Recognition of a PTS EIIB domain by a helical minibinder

The starting design is a 71-residue, three-helix minibinder that lays its first two helices against a PTS EIIB type-4 domain-containing protein from Bacillota. Every structure and binding effect described here is a computed prediction, not a measurement.

Target sequence: MSLNLVRVDDRLIHGQVLLMWTKVRQGDAIILLVDDELANDPFLKEVFINAGNGLGKKVYIFTVEQAIEKVPKAISGKKKYYLISKKIEQLYLLKKKGVDFGKEIIFGTASKAEGTEKVYNNVYLSPNDMKYCEYLNAQGIDIQFKLIPDEKGLTFKEVQSNYKGG

Starting binder: SVRRFFRLARELLEREDVPLEILESAYDILEFFARNGPGGDREEARRLVRRFREAIRRRERRRRRARRRSQ

Co-folded model of the target and the binder:
């Protein structure tokens, strides 16, 4: 699989954390999966492109609609990619459209917002986020909640058993 | 390049509409360059880290005040 890391991180390029992942997972380039607001902001896109260049990695920024075509093409090539989505919803939408991005998601961060519940360090999920995770897990995708490679983290089943808001 | 990122980061601080998580992402990247960049870049990165930390704290204080008023 040309996707060696599929990760949810609402900070997208998470500096020191991403560096730690690069030591255990090969990645030549980064695909950022974002909402339309970010994808349509040339300034914010340049921020992330130049952040990636400073890390020695080329950065591609796609909405879900663009990713439907682009992610399969990346997987079929010889380069190794990290796929980092801003939200779990975007990976849910890709899967609903039949995109195969493998059987593992590393859930790194999701910021606190109204209607969210803390499920792990740095991870706050809404009931809708739980539904997206449920769907992905039912498709045979293992969702591991952890920030860095060496921590134990939680499985989705563990998170689901403790979730009260749903 | 790193210098272009620093320029964009300074411009990012001037935008009122930037989501908090984007400021946090830039902060994390600046912290990385403060630790791992060439010497001259480390100094500039450290100054930007301080500015981003203050901007993030200001946003967090505003969020807490707004939450209290809505309760």
């Amino acid at each position: 699989m040309s996707l060696n890391l599929v990760r949810v991180d609402d900070r997208l390029i998470h500096g020191q954390v991403l560096l730690m992942w690069t030591k255990v997972r090969q990645g030549d380039a980064i695909i950022l999966l974002v909402d339309d607001e970010l994808a349509n902001d040339p300034f914010l896109k340049e921020v992330f492109i130049n952040a990636g260049n400073g890390l020695g990695k080329k950065v591609y920024i796609f909405t879900v609609e663009q990713a439907i075509e682009k992610v399969p093409k990346a997987i079929s090539g010889k380069k190794k990619y990290y796929l980092i989505s801003k939200k779990i919803e975007q990976l849910y939408l890709l899967k609903k459209k039949g995109v195969d991005f493998g059987k593992e998601i590393i859930f790194g961060t999701a910021s606190k917002a109204e209607g969210t519940e803390k499920v792990y360090n740095n991870v706050y999920l809404s009931p809708n986020d739980m539904k997206y995770c449920e769907y992905l897990n039912a498709q045979g995708i293992d969702i591991q909640f952890k920030l860095i490679p060496d921590e134990k983290g939680l499985t989705f089943k563990e998170v689901q058993s403790n979730y009260k808001g749903g | 390049s790193v210098r272009r990122f620093f320029r964009l980061a300074r411009e990012l601080l001037e935008r009122e509409d930037v989501p908090l998580e984007i400021l946090e992402s830039a902060y994390d990247i600046l912290e990385f360059f403060a630790r791992n960049g060439p010497g001259g870049d480390r100094e500039e990165a450290r100054r930007l880290v301080r500015r981003f930390r203050e901007a993030i704290r200001r946003r967090e204080r505003r969020r807490r005040r707004a939450r209290r008023r809505s309760q």

On binder helix 1, Phe5, Leu8 and Leu12 cover a target helix bearing Phe43, Val47, Asn50 and Ala51, while Arg4 forms a salt bridge with target Glu46. Binder helix 2 runs along the target loop around Arg11 and Ile13. Each design is compared with the baseline, the best design so far.

Binding is modelled for R4A/I29V, which hurts it. Ala4 cannot form the salt bridge to target Glu46, and Val29 keeps target Ala51 but falls short of Ile13. Either loss could contribute.

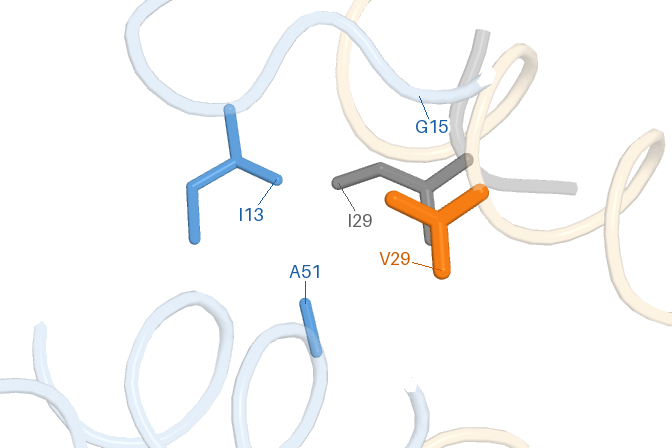
I29V near target Ile13, Gly15 and Ala51, with the old side chain gray, the new one orange and target residues blue. Only one of the repeated predictions is pictured each time, with dashes for its possible hydrogen bonds; the text goes by what most predictions agree on, which may be fewer bonds.

Scoring E21K/F33M suggests much poorer binding. On helix 2, Lys21 trades a salt bridge with target Lys86 for one with Asp10 and a hydrogen bond to Ser111, but brings positive charge near target Arg11. Met33 only grazes target Gly54, which phenylalanine covered. Repulsion and looser packing are both plausible causes.

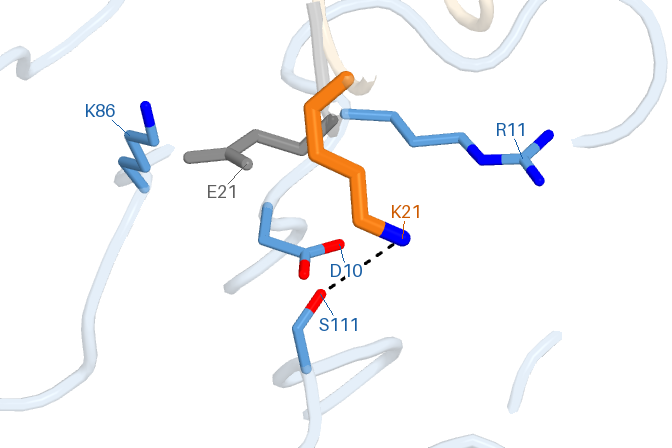
E21K with target Asp10, Arg11, Lys86 and Ser111.

If E21P/I29T is made, the binder is predicted to bind about equally well. Pro21 gives up the salt bridge and rests against target Asp10 and Arg11, while Thr29 loses target Ile13. Both lost contacts appear dispensable, which points toward Arg4 as the costlier loss in R4A/I29V.

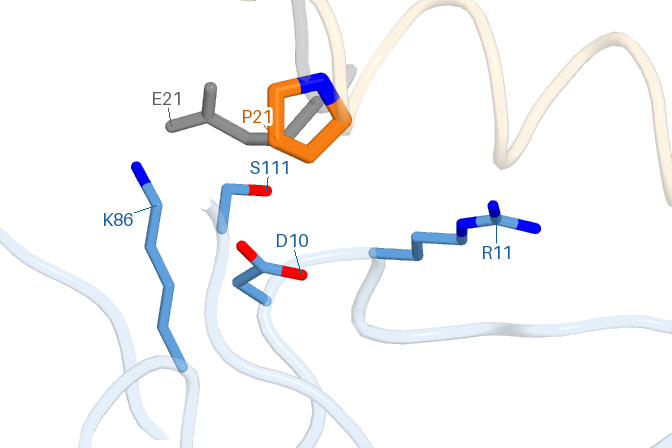
E21P with target Asp10, Arg11, Lys86 and Ser111.

The model says L12W/E24F/F32N greatly weakens the interface. No reliable bound arrangement emerges, so the new contacts are unknown. In the baseline, Leu12 meets target Phe43, Glu24 pairs with target Arg11, and Phe32 covers target Gly15, Leu19 and Leu55.

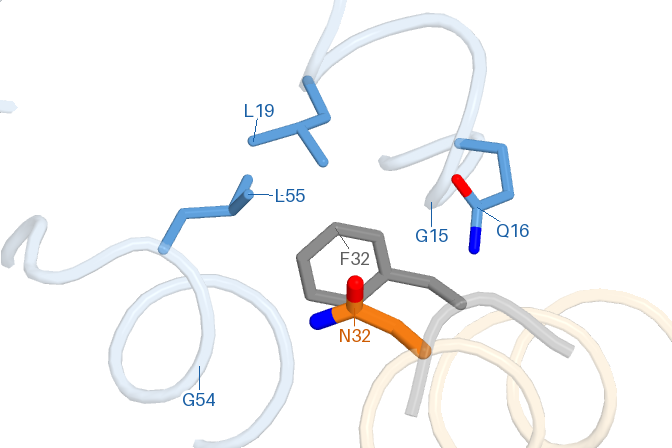
F32N with target Gly15, Gln16, Leu19, Gly54 and Leu55.

Swapping in F5H/E11L is expected to leave a weaker binder. His5 retains target Ala51 but loses Asn50, whereas Leu11 touches target Phe43 as glutamate did. The smaller, more polar ring at position 5 is the likelier cause.

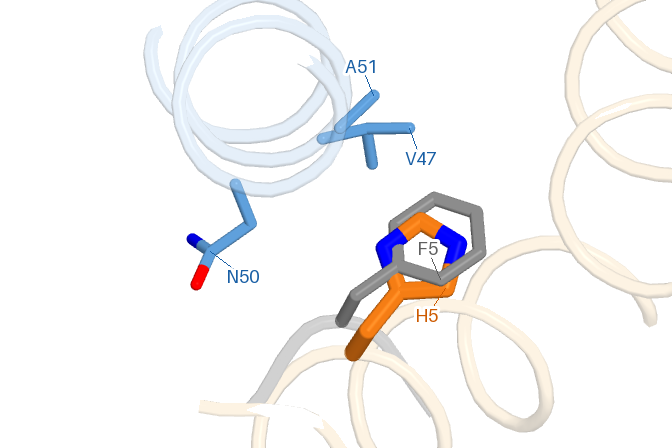
F5H with target Val47, Asn50 and Ala51.

Binding is computed for F5M/E24R, which hurts it greatly. Met5 keeps target Asn50 but loses Ala51, so neither replacement spans both as phenylalanine does. Arg24 also turns a salt bridge with target Arg11 into a meeting of like charges.

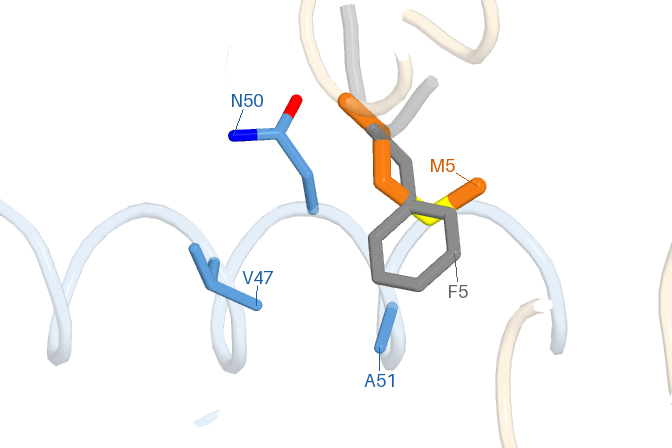
F5M with target Val47, Asn50 and Ala51.

Scoring E24F/I29P suggests poorer binding. Phe24 makes no lasting contact, Pro29 loses target Ile13, and binder Ser25 loses its hydrogen bond to the Ile13 backbone. Since threonine was tolerated at 29, proline may do additional harm by distorting helix 2.

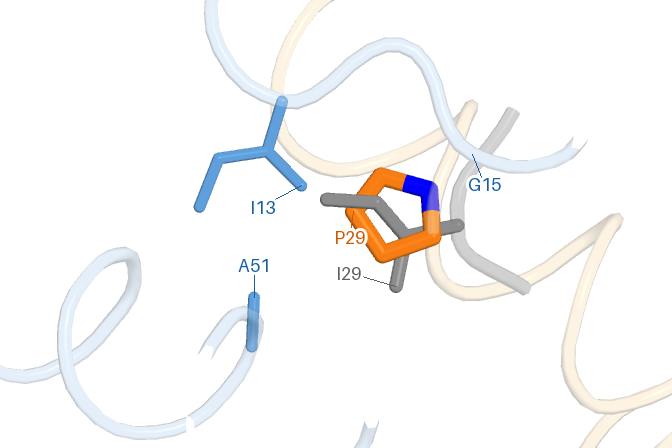
I29P with target Ile13, Gly15 and Ala51.

If D28Y/F32Q/R35H is made, predicted binding is much worse. Tyr28 still touches target Arg11 and His14, but offers Arg11 only a hydrogen bond where aspartate made a salt bridge. Gln32 and His35 find no stable partner. Helix 1 also sheds contacts, suggesting that the whole binder sits differently.

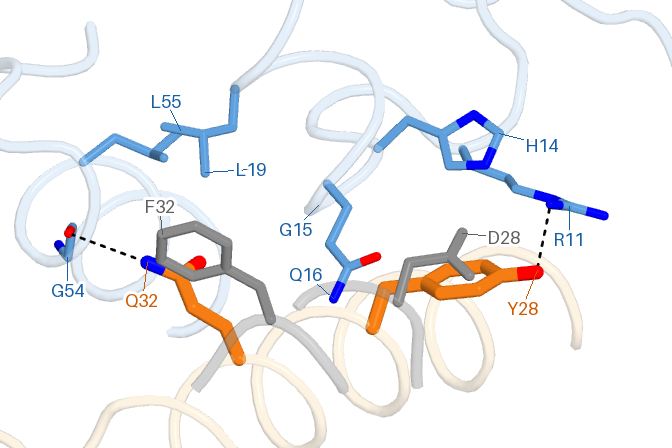
D28Y/F32Q with target Arg11, His14, Gly15, Gln16, Leu19, Gly54 and Leu55.

The model says F5M/L8V greatly weakens the interface. Met5 again misses target Ala51, and the shorter Val8 keeps target Phe43, Glu46 and Val47 but loses Asn50. Binder Ser25 also releases the target Ile13 backbone. Helix 1 probably needs the reach of its original side chains.

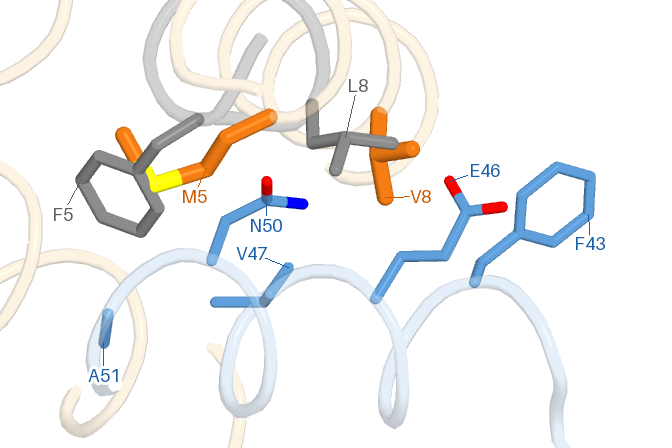
F5M/L8V with target Phe43, Glu46, Val47, Asn50 and Ala51.

Swapping in E11R/E21Q is expected to leave an equally good binder. Binder Arg11 still lies against target Phe43, a contact that either charge can make with its carbon chain. Gln21 drops the bridge to target Lys86, which again seems optional.

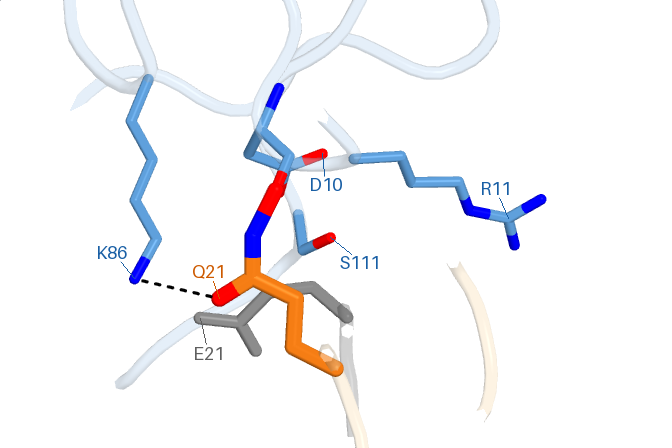
E21Q with target Asp10, Arg11, Lys86 and Ser111.

Binding is modelled for S1G/E21Q/N36P, which hurts it. Position 1 scarcely meets the target before or after, and Gln21 now hydrogen-bonds to target Ser111. Pro36, in the loop after helix 2, loses asparagine's hydrogen bond to target Gln16. Since E21Q was just tolerated, N36P is the main suspect.

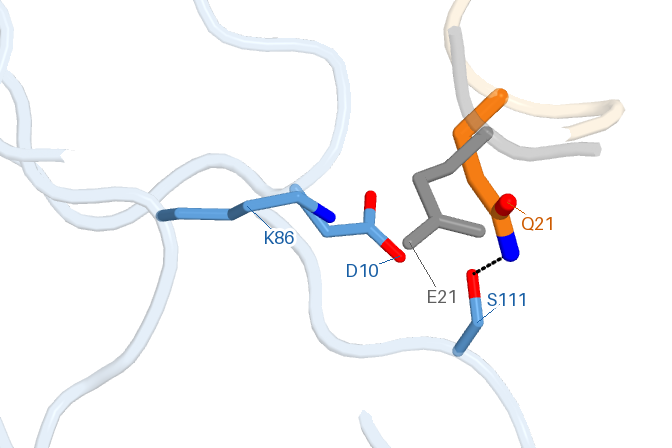
E21Q with target Asp10, Lys86 and Ser111.

Scoring S25W/R67L suggests better binding. Trp25, on helix 2, preserves serine's hydrogen bonds to the backbone of target Arg11 and Ile13 and its contact with Phe48, while extending to Val47 and Ala51. An indole can both donate a hydrogen bond and fill a nonpolar hollow. That likely explains the gain, since position 67 on helix 3 stays clear of the target. Although binder Glu24 loses its salt bridge, this design becomes the baseline.

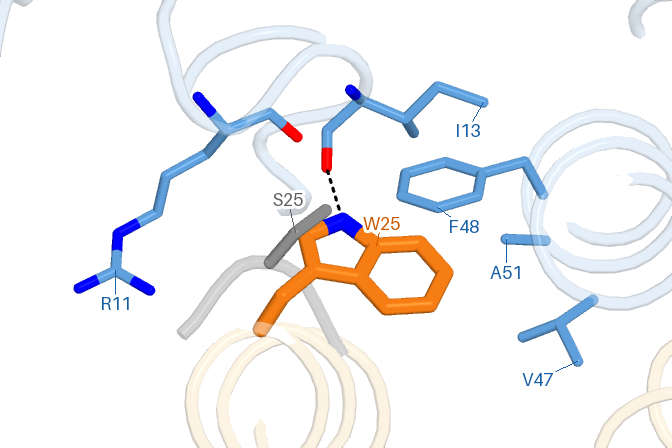
S25W with target Arg11, Ile13, Val47, Phe48 and Ala51.

If E21Q/I22V/E24Q is made, predicted binding is much worse. Positions 21 and 24 contribute little contact before or after, but Val22 meets target Leu44 where isoleucine met Phe48. Binder Trp25 shifts its hydrogen bond from the backbone of target Arg11 to that of Asp10, and helix 1 loses contacts. Ile22 may help seat the tryptophan.

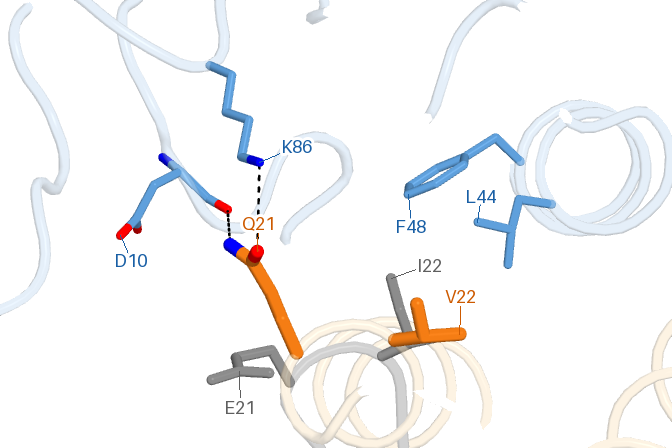
E21Q/I22V with target Asp10, Leu44, Phe48 and Lys86.

The model says E11R/S70N weakens the interface. Binder Arg11 keeps the contact with target Phe43, and position 70 on helix 3 remains off the interface. The contacts do not explain this result.

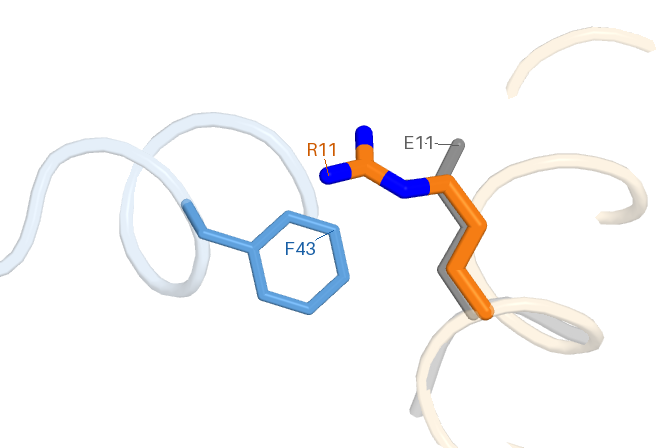
E11R with target Phe43.

Swapping in R4K/R15Q/D28S is expected to leave a much weaker binder. Lys4 makes the bridge to target Glu46 that Arg4 lacks in this baseline, and Gln15 stays against target Phe43. Ser28 exchanges the salt bridge with target Arg11 for hydrogen bonds to the backbone of Ile13 and Gly15. Binder Glu24 takes over the bridge, but Trp25 loses its bond to the target Arg11 backbone. Removing Asp28 is the likeliest cause.

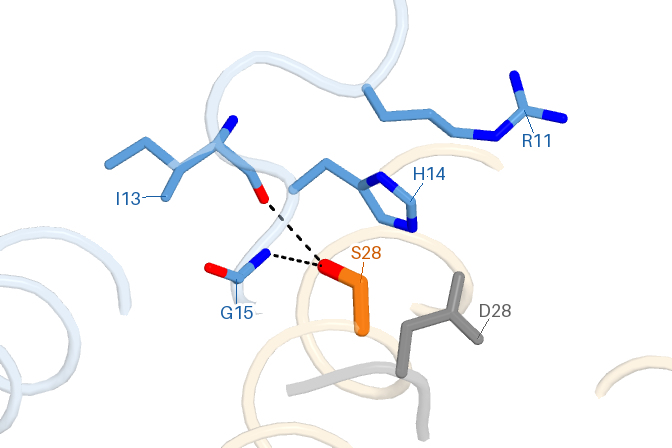
D28S with target Arg11, Ile13, His14 and Gly15.

Binding is computed for R4K/E24Q/F32V, which helps it. Lys4 again bridges to target Glu46, and Gln24 only brushes target Arg11, as glutamate did. Val32 keeps target Gly15 and Gln16 while giving up Leu19 and Leu55, and binder Ile29 regains target Ala51. A compact nonpolar side chain may let helix 2 settle closer, though no single edit can be credited. This design becomes the baseline.

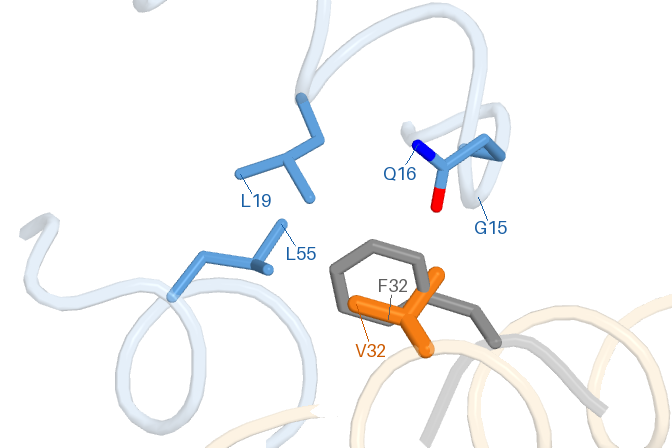
F32V with target Gly15, Gln16, Leu19 and Leu55.

Scoring E11R/S70N on this baseline suggests essentially unchanged binding. As before, binder Arg11 touches target Phe43 and Asn70 has no lasting partner. The earlier penalty for this pair therefore seems to depend on the background, or on uncertainty in the prediction.

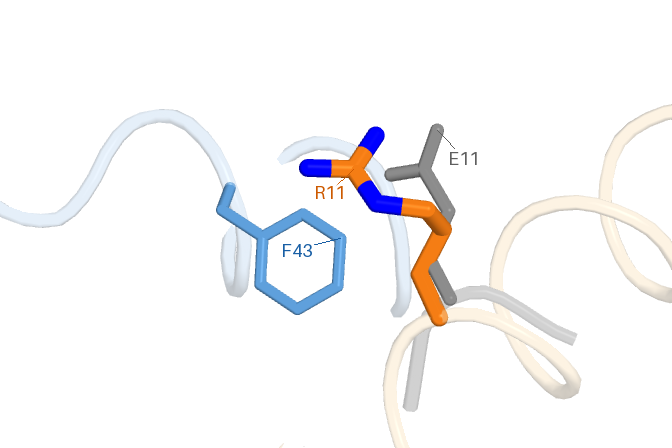
E11R beside target Phe43.

The best design overall carries R4K/E24Q/S25W/F32V/R67L. Its interface is modelled with confidence, and its predicted binding is far better than that of the starting design.

Final binder: SVRKFFRLARELLEREDVPLEILQWAYDILEVFARNGPGGDREEARRLVRRFREAIRRRERRRRRALRRSQ

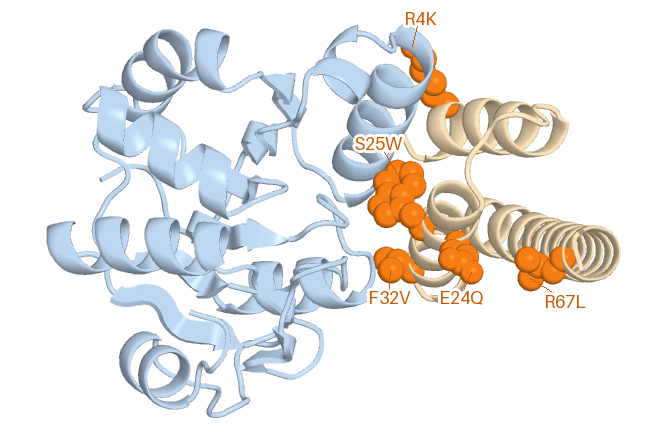
The final complex, with the target pale blue, the binder pale orange and side chains that differ from the start as orange spheres.

The predictions favor a nonpolar center with well-placed charges at its edges. On binder helix 1, Phe5 and Leu8 cover the target helix from Phe43 to Ala51, supported by Leu12, while Lys4 pairs with target Glu46. On helix 2, Trp25 combines backbone hydrogen bonding with cover for target Val47, Phe48 and Ala51, and Asp28 answers the charge of target Arg11. Binder Ile22, Phe33 and Asn36 seem worth keeping, and a small nonpolar residue suffices at 32. Binder positions 11, 21 and 29 allow some variation.

The predictions disfavor designs with positive charge at binder positions 21 or 24, smaller side chains at 4, 5 or 8 that cannot reach their partners, polar amides at 32, proline at 29, or no acid at 28. Because every design combines edits, these preferences remain inferences.